# A nanobody against PurS

An arginine, long and positively charged, sits on a helix of the target beside a stretch of β-strand residues, many of them nonpolar. The target is PurS from Actinomycetota, a subunit of phosphoribosylformylglycinamidine synthase, and the binder is a nanobody of 125 residues. Every structure and binding effect described here is computed, and none is measured.

Target sequence: MRVVVSITRKDGLSDPEGATTAKALRQLGYPVGEVHFGRTITLEVDAADAAAARAAATDMCTRLLANPVIEDFTVFVSEGEAVR

Starting nanobody: QVQLQESGGGLVQAGGSLRLSCAASGHTFSLKIAGWFRQAPGKEREFVGAILLFDGFTSYADSVKDRFTISRDNAKNTVYLEMNNLKPEDTAVYYCAAVNRYIQSYSEPEAYKYWGQGTQVTVSS

Folding the sequences together gives this model.
Amino acid sequence: MRVVVSITRKDGLSDPEGATTAKALRQLGYPVGEVHFGRTITLEVDAADAAAARAAATDMCTRLLANPVIEDFTVFVSEGEAVR
Amino acid sequence: QVQLQESGGGLVQAGGSLRLSCAASGHTFSLKIAGWFRQAPGKEREFVGAILLFDGFTSYADSVKDRFTISRDNAKNTVYLEMNNLKPEDTAVYYCAAVNRYIQSYSEPEAYKYWGQGTQVTVSS
């Protein structure tokens, strides 16, 4: 099953890459506000059903793919019907 | 600070189609996930489906999979629910919901911060 994981920093926490990028863009003259970085991870999970795939991917996020102290994440399970 | 308004509800015969809209206003830039829920009389609010607003990926409840489609129009700050092959058991008040962070429990109503007032969908036999 195809799984999509979306990850970004929790609201109110610093984003050092975002802050550095925003400063650089302003120094180049671009009128930007805050810049925030996130990531999307797409993976195939060999699981019996969508619930099992979601549980496995959630465990992967809490143990490896995300840092749950500083990041929010969500897991979407695609069964080949998701719109891109 | 975010307001949601559903529209497009009404009466339709079984096997018919209907398209609901959810227009968002206010600080909509921060929204991450939108969801559709429904509630039939005497029942608890039921998850219908959700969309990741940035990526457009969708997830659906099993009862509506293959019949319902969620989409978005970012230029209009609007999310749609296209309902096909409607059945009498789809009769409910349909609610649009949204949240400004990624959440694990997007099928749970309590995870959403902003809610519309609902639109009635009635499917006659």

Residues are numbered sequentially along each chain, without an antibody numbering scheme. A script chooses the swaps, which are always in the binder. Each design is built on and compared with the reference, the best design so far.

## CDR2 and CDR3

The first swap is A50K in CDR2. The starting nanobody has no reliable modeled pose, so Ala50 has no contacts to read. With A50K, the binder likely ranks below the reference. The pose remains uncertain, so contacts cannot explain the drop.

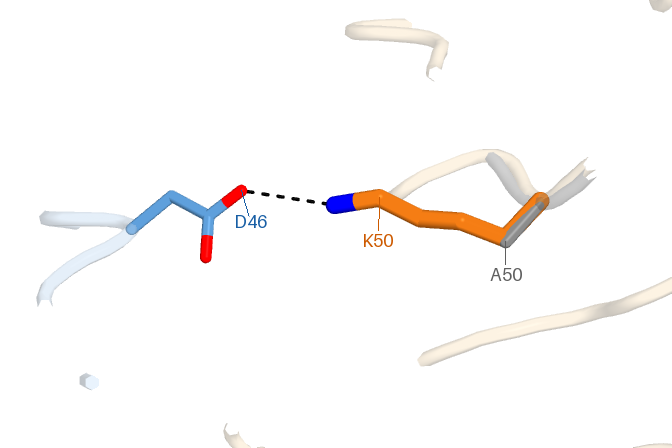
A50K near target Asp46, with the old binder laid onto the new pose, the old side chain in gray, the new one in orange and the target in blue. Dashes in these pictures mark polar contacts in a single prediction; only those that persist from model to model count as bonds in the text.

The next design combines A50V and T58V in CDR2 with Y106H in CDR3, none of which has an established partner. Computed for this trio: weaker binding to the target. No dependable pose emerges, and the loss cannot be assigned to one swap.

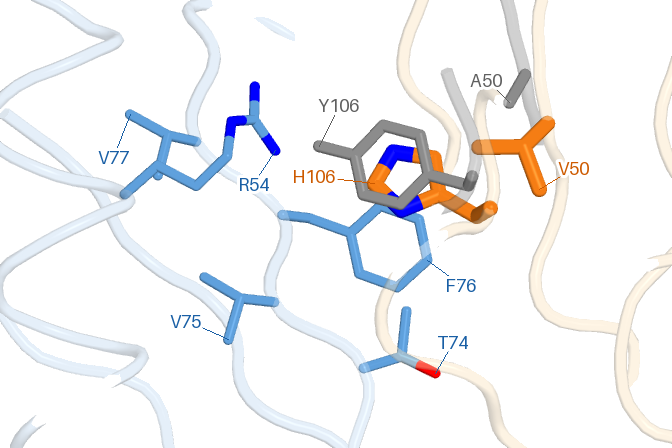
Y106H and A50V with target Arg54 and Thr74 through Val77.

Y102F removes the hydroxyl from a CDR3 tyrosine whose contacts are likewise unknown. As long as Y102F is included, the binder is expected to underperform the reference. The hydroxyl may matter in this setting, but there is no trustworthy pose to show why.

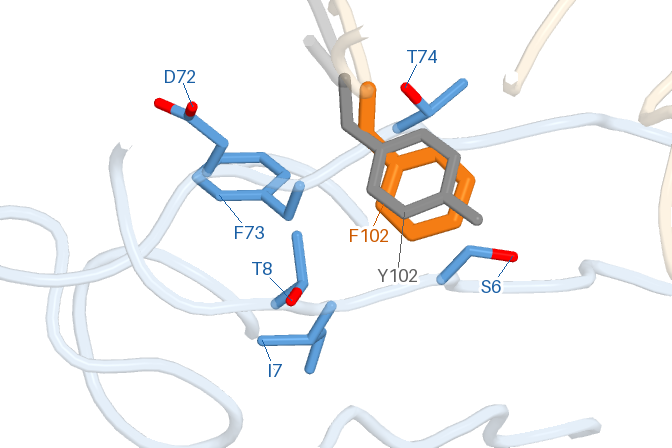
Y102F with target Ser6 through Thr8 and Asp72 through Thr74.

D55L trades a CDR2 aspartate, with no assignable contacts, for a nonpolar leucine. The modeled change appears to leave binding about where it was. The placement is still unresolved, and the starting sequence remains the reference.

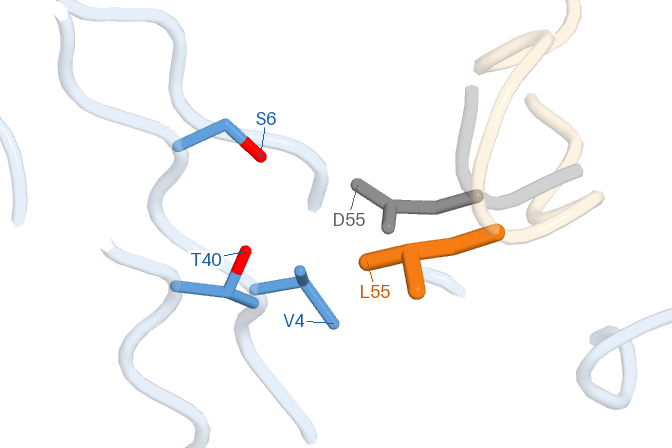
D55L with target Val4, Ser6 and Thr40.

S107D puts a negative charge in CDR3, replacing a serine with no known partner. What this variant is predicted to do to binding is improve it. A confident pose appears, in which Asp107 forms a salt bridge with target Arg54. The charge pair plausibly helps fix the loop against the helix. S107D is carried forward.

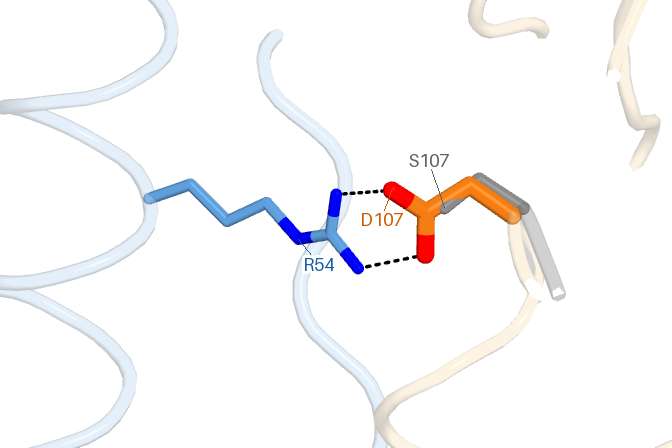
S107D with target Arg54.

## The strand face and the helix beside it

I33N, Y106L and D107N come together. In the reference, Ile33 of CDR1 rests on target Thr74, and Asp107 pairs with target Arg54. Tyr106 lies against that arginine and target Phe76, and hydrogen-bonds to the backbone of target Val75. With these swaps, the binder likely ranks far below the reference. The pose becomes uncertain again. A nonpolar contact, an aromatic ring and a charge all change at once, so any of them could be responsible.

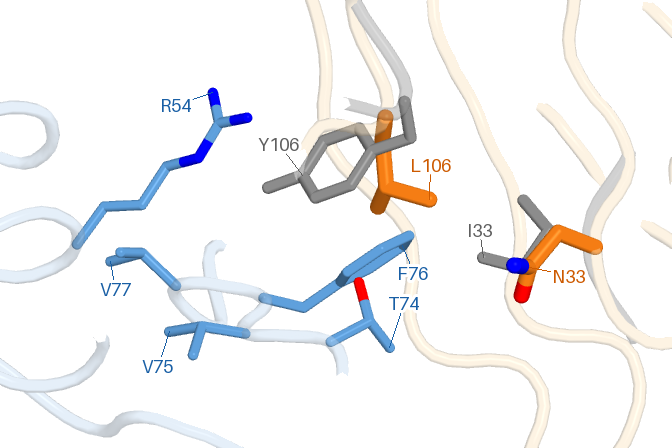
Y106L and I33N with target Arg54 and Thr74 through Val77, the variant laid onto the earlier design's pose.

The next swaps are F57V, Y102L and Q104P. Phe57 touches target Val4, while Tyr102 covers target Ser6, Ile7, Thr8, Asp72, Phe73 and Thr74. Gln104 meets target Phe73 and makes a backbone hydrogen bond to target Arg54. Computed for this set: tighter binding.

Val57 now sits against target Phe76, and Leu102 and Pro104 keep their predecessors' contacts. Smaller side chains may fit the strands more closely, and proline may stiffen CDR3, but no swap can be credited separately. All three join the reference.

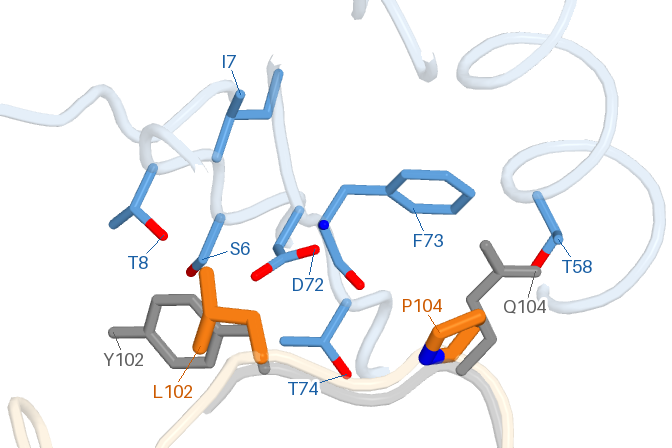
Y102L and Q104P with target Ser6 through Thr8, Thr58 and Asp72 through Thr74.

Y106R replaces the tyrosine that lies against target Arg54, Val75 and Phe76 and hydrogen-bonds to the Val75 backbone. With this one swap included, the binder is expected to fall far short of the reference. No reliable pose survives. The likely cost is the loss of a ring that both packs and offers a hydroxyl, perhaps compounded by a positive charge beside target Arg54. The earlier designs with histidine or leucine here fit that reading, though they carry other swaps.

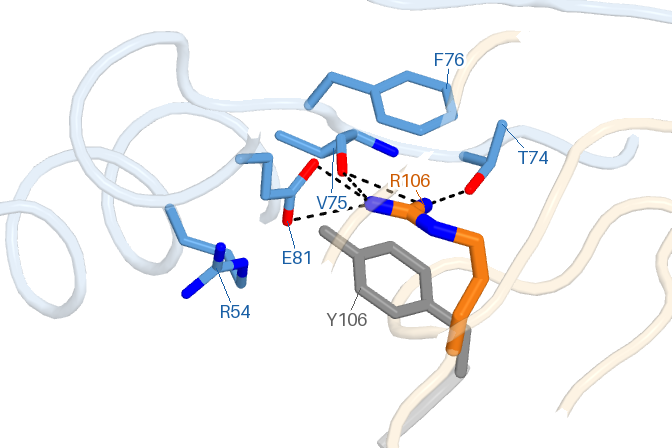
Y106R with target Arg54, Thr74 through Phe76 and Glu81.

## The rim of the interface

D55L returns, now in a reference where Asp55 just grazes target Val4. This time the modeled swap appears to enhance binding. Leu55 brushes target Val4 and Thr40, and binder Leu52 gains a contact with target Thr74. A nonpolar side chain may suit this edge better than a charge, once the binder has a settled pose. That would explain why the same swap did little earlier. D55L is kept.

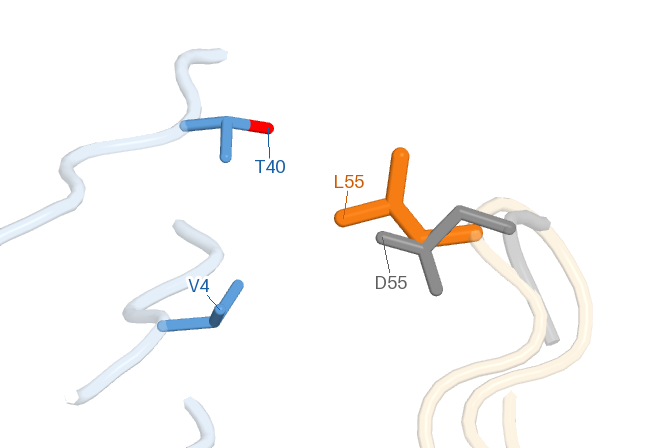
D55L with target Val4 and Thr40.

A111K changes a CDR3 alanine that makes no lasting contact with the target. Its predicted effect on binding is essentially nothing. Lys111 finds no partner either, probably because the position lies outside the interface. The reference keeps alanine.

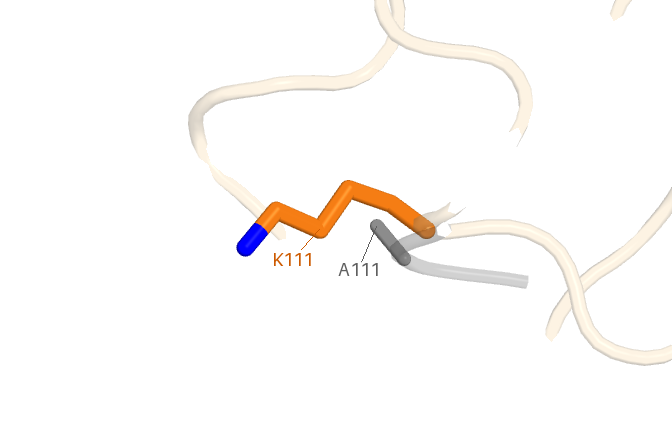
A111K, with no target residue close enough to be drawn.

## The middle of CDR3

S59V in CDR2 accompanies R101H and I103Y. Ser59 touches target Phe76, and Ile103 makes a backbone hydrogen bond to target Thr74. Arg101 packs against target Asp72 and forms a salt bridge with it, despite the like charge of target Lys10 nearby. With these swaps, the binder likely ranks well below the reference. Its placement is no longer dependable. Histidine, shorter and mostly neutral, probably cannot keep the salt bridge, though the bulkier residues at 59 and 103 may also contribute.

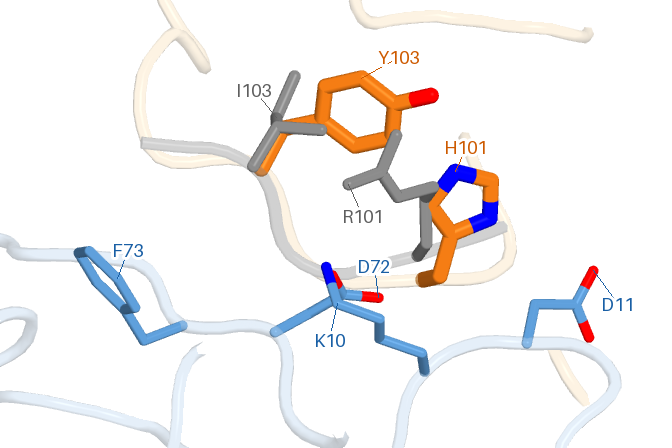
R101H and I103Y with target Lys10, Asp11, Asp72 and Phe73.

K32Y, I103K and P104W follow. Lys32 has no persistent partner, and Ile103 bonds through its backbone to target Thr74. Pro104 rests on target Phe73, with its backbone bonded to target Arg54. Computed for this combination: much weaker binding. The model loses confidence in the pose. Tryptophan may crowd a spot that accommodates proline or glutamine, but its effect is not isolated.

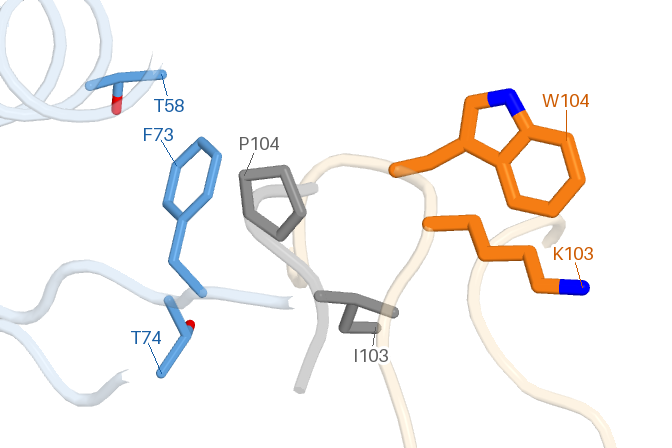
P104W and I103K with target Thr58, Phe73 and Thr74, the variant laid onto the earlier design's pose.

Another design joins L102R, P104W and S105M. Leu102 spans the target strands around Ile7 and Phe73, Pro104 meets target Phe73 and Arg54, and Ser105 only skims that arginine. As long as these swaps are included, the binder is expected to trail the reference badly. Again no clear pose results. Burying a charge at 102 could be costly, and tryptophan at 104 is a suspect shared with the previous design.

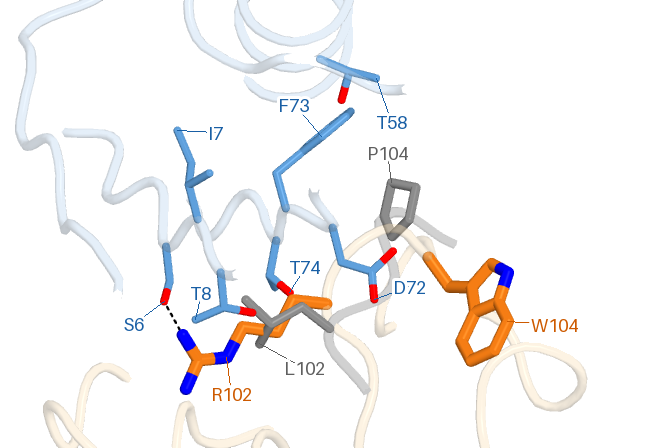
L102R and P104W with target Ser6 through Thr8, Thr58 and Asp72 through Thr74.

## Around target Phe76 and the neighboring loop positions

L52V shortens a CDR2 leucine that reaches both target Thr74 and Phe76. This small change appears, in the model, to impair binding severely. Val52 keeps Phe76 but loses Thr74, and a new contact between binder Val57 and target Val4 does not compensate. Leucine's extra reach probably fills a space that valine leaves open.

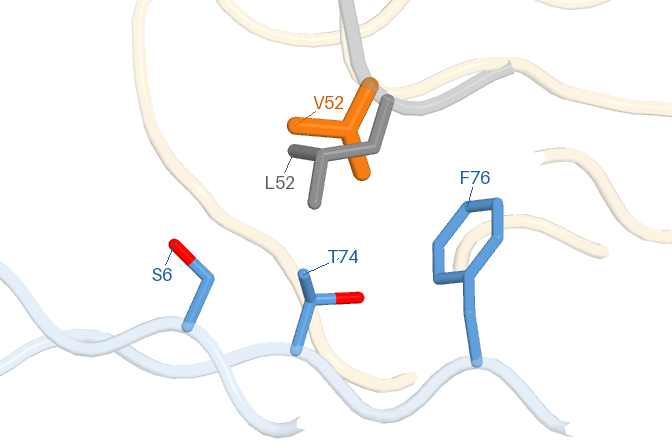
L52V with target Ser6, Thr74 and Phe76.

S59A removes the hydroxyl from a serine lying against target Phe76. The variant is predicted to do next to nothing to binding. Ala59 holds the same contact, which suggests that a small side chain is enough and the hydroxyl adds little. Serine stays in the reference.

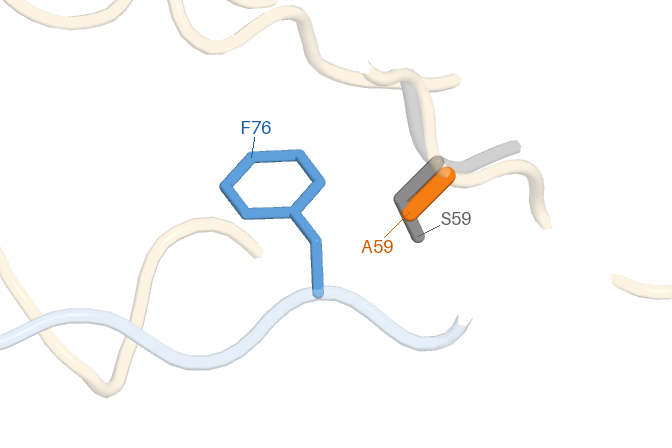
S59A with target Phe76.

F29S, F54S and S105D touch all three CDRs. Binder Phe29 has no stable contact, binder Phe54 grazes target Thr40, and Ser105 skims target Arg54. With these swaps, the binder likely ranks above the reference. Neither new serine holds a contact, and Asp105 still only skims the arginine, so contacts do not explain the gain. Extra negative charge near target Arg54 may help, but this is not tested separately. All three swaps are carried forward.

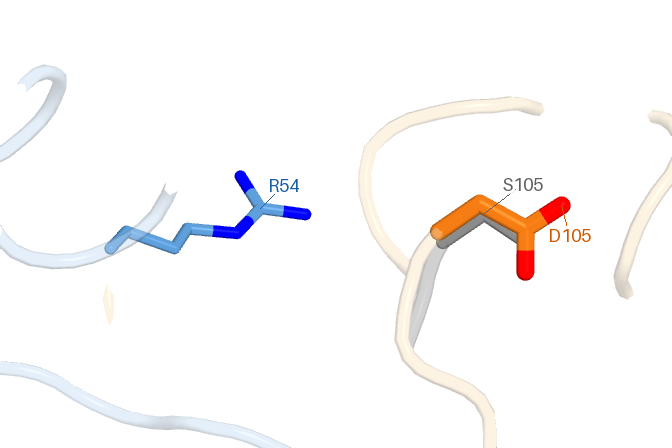
S105D with target Arg54.

L52V now comes with L55G and T58G. Leu52 rests on target Thr74 and Phe76, Leu55 brushes target Val4 and Thr40, and binder Thr58 lightly touches target Phe76 and Val77. Computed for these three: far weaker binding.

Val52 again loses target Thr74, Gly55 holds no contact, and Gly58 only grazes target Phe76. Binder Ala50 comes off Phe76, while binder Val57 picks up target Val4 and Tyr106 picks up target Thr74. L52V could account for much of the drop, given its earlier result, and two glycines may also loosen CDR2.

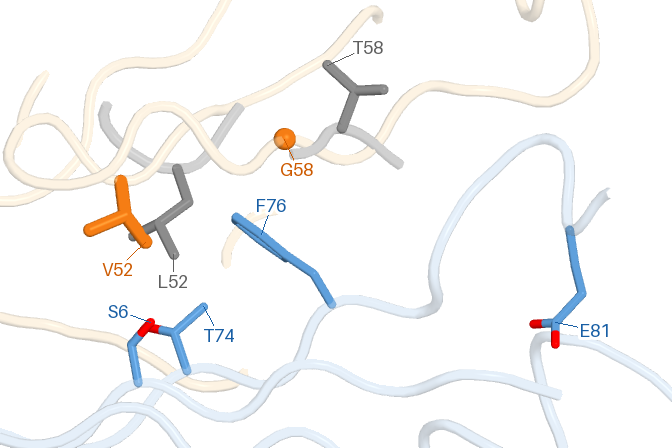
L52V and T58G with target Ser6, Thr74, Phe76 and Glu81.

L55S, T58I and I103L are made together. Leu55 and binder Thr58 have the light contacts just described, and Ile103 bonds through its backbone to target Thr74. With this set included, the binder is expected to underperform the reference by a wide margin. Ser55 loses its hold on the target, while Ile58 and Leu103 keep the old contacts. So small a change in contacts does not explain so large a drop. Losing Leu55 may contribute, as may losing the β-branching that helps Ile103 favor an extended backbone.

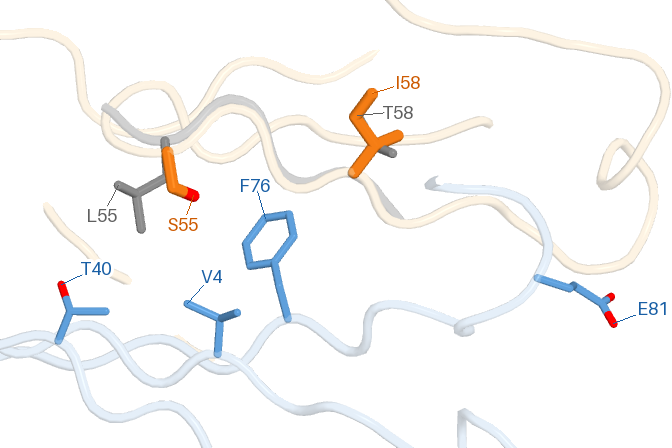
T58I and L55S with target Val4, Thr40, Phe76 and Glu81.

## What PurS wants from a binder

The best design carries F29S, F54S, D55L, F57V, Y102L, Q104P, S105D and S107D. It has a confident modeled interface and is predicted to bind far better than the start.

Final nanobody: QVQLQESGGGLVQAGGSLRLSCAASGHTSSLKIAGWFRQAPGKEREFVGAILLSLGVTSYADSVKDRFTISRDNAKNTVYLEMNNLKPEDTAVYYCAAVNRLIPDYDEPEAYKYWGQGTQVTVSS

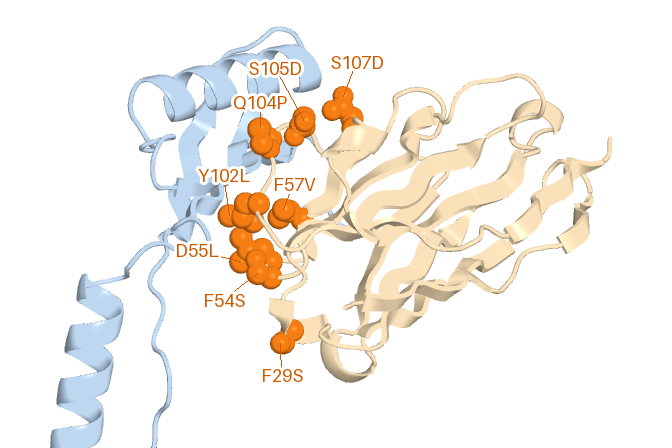
The whole final complex, with the target in pale blue, the binder in pale orange and side chains that differ from the start as orange spheres.

At target Arg54, the predictions favor an acidic partner at binder position 107 and a tyrosine at 106. That tyrosine hydrogen-bonds to the arginine and to the backbone of target Val75, and packs against target Phe76. The rest of CDR3 follows the strands: Arg101 pairs with target Asp72, Leu102 covers the patch around target Ile7 and Phe73, the Ile103 backbone bonds to target Thr74, and Pro104 sits on target Phe73. Support for these four comes largely from combined swaps.

Around target Phe76, the predictions favor leucine at 52, long enough to reach target Thr74 as well, with compact neighbors in Ala50, Val57 and serine or alanine at 59. Leucine is preferred to aspartate at 55. Binder Ile33 also rests on target Thr74, and framework Lys65 adds a salt bridge with target Glu79, though neither is tested alone.

The clearest things to avoid, by these predictions, are arginine at 106 and a shortened side chain at 52. Designs that put tryptophan at 104, replace Ile103, or remove the charge at 101 or 107 also fare poorly, although other swaps always accompany those changes.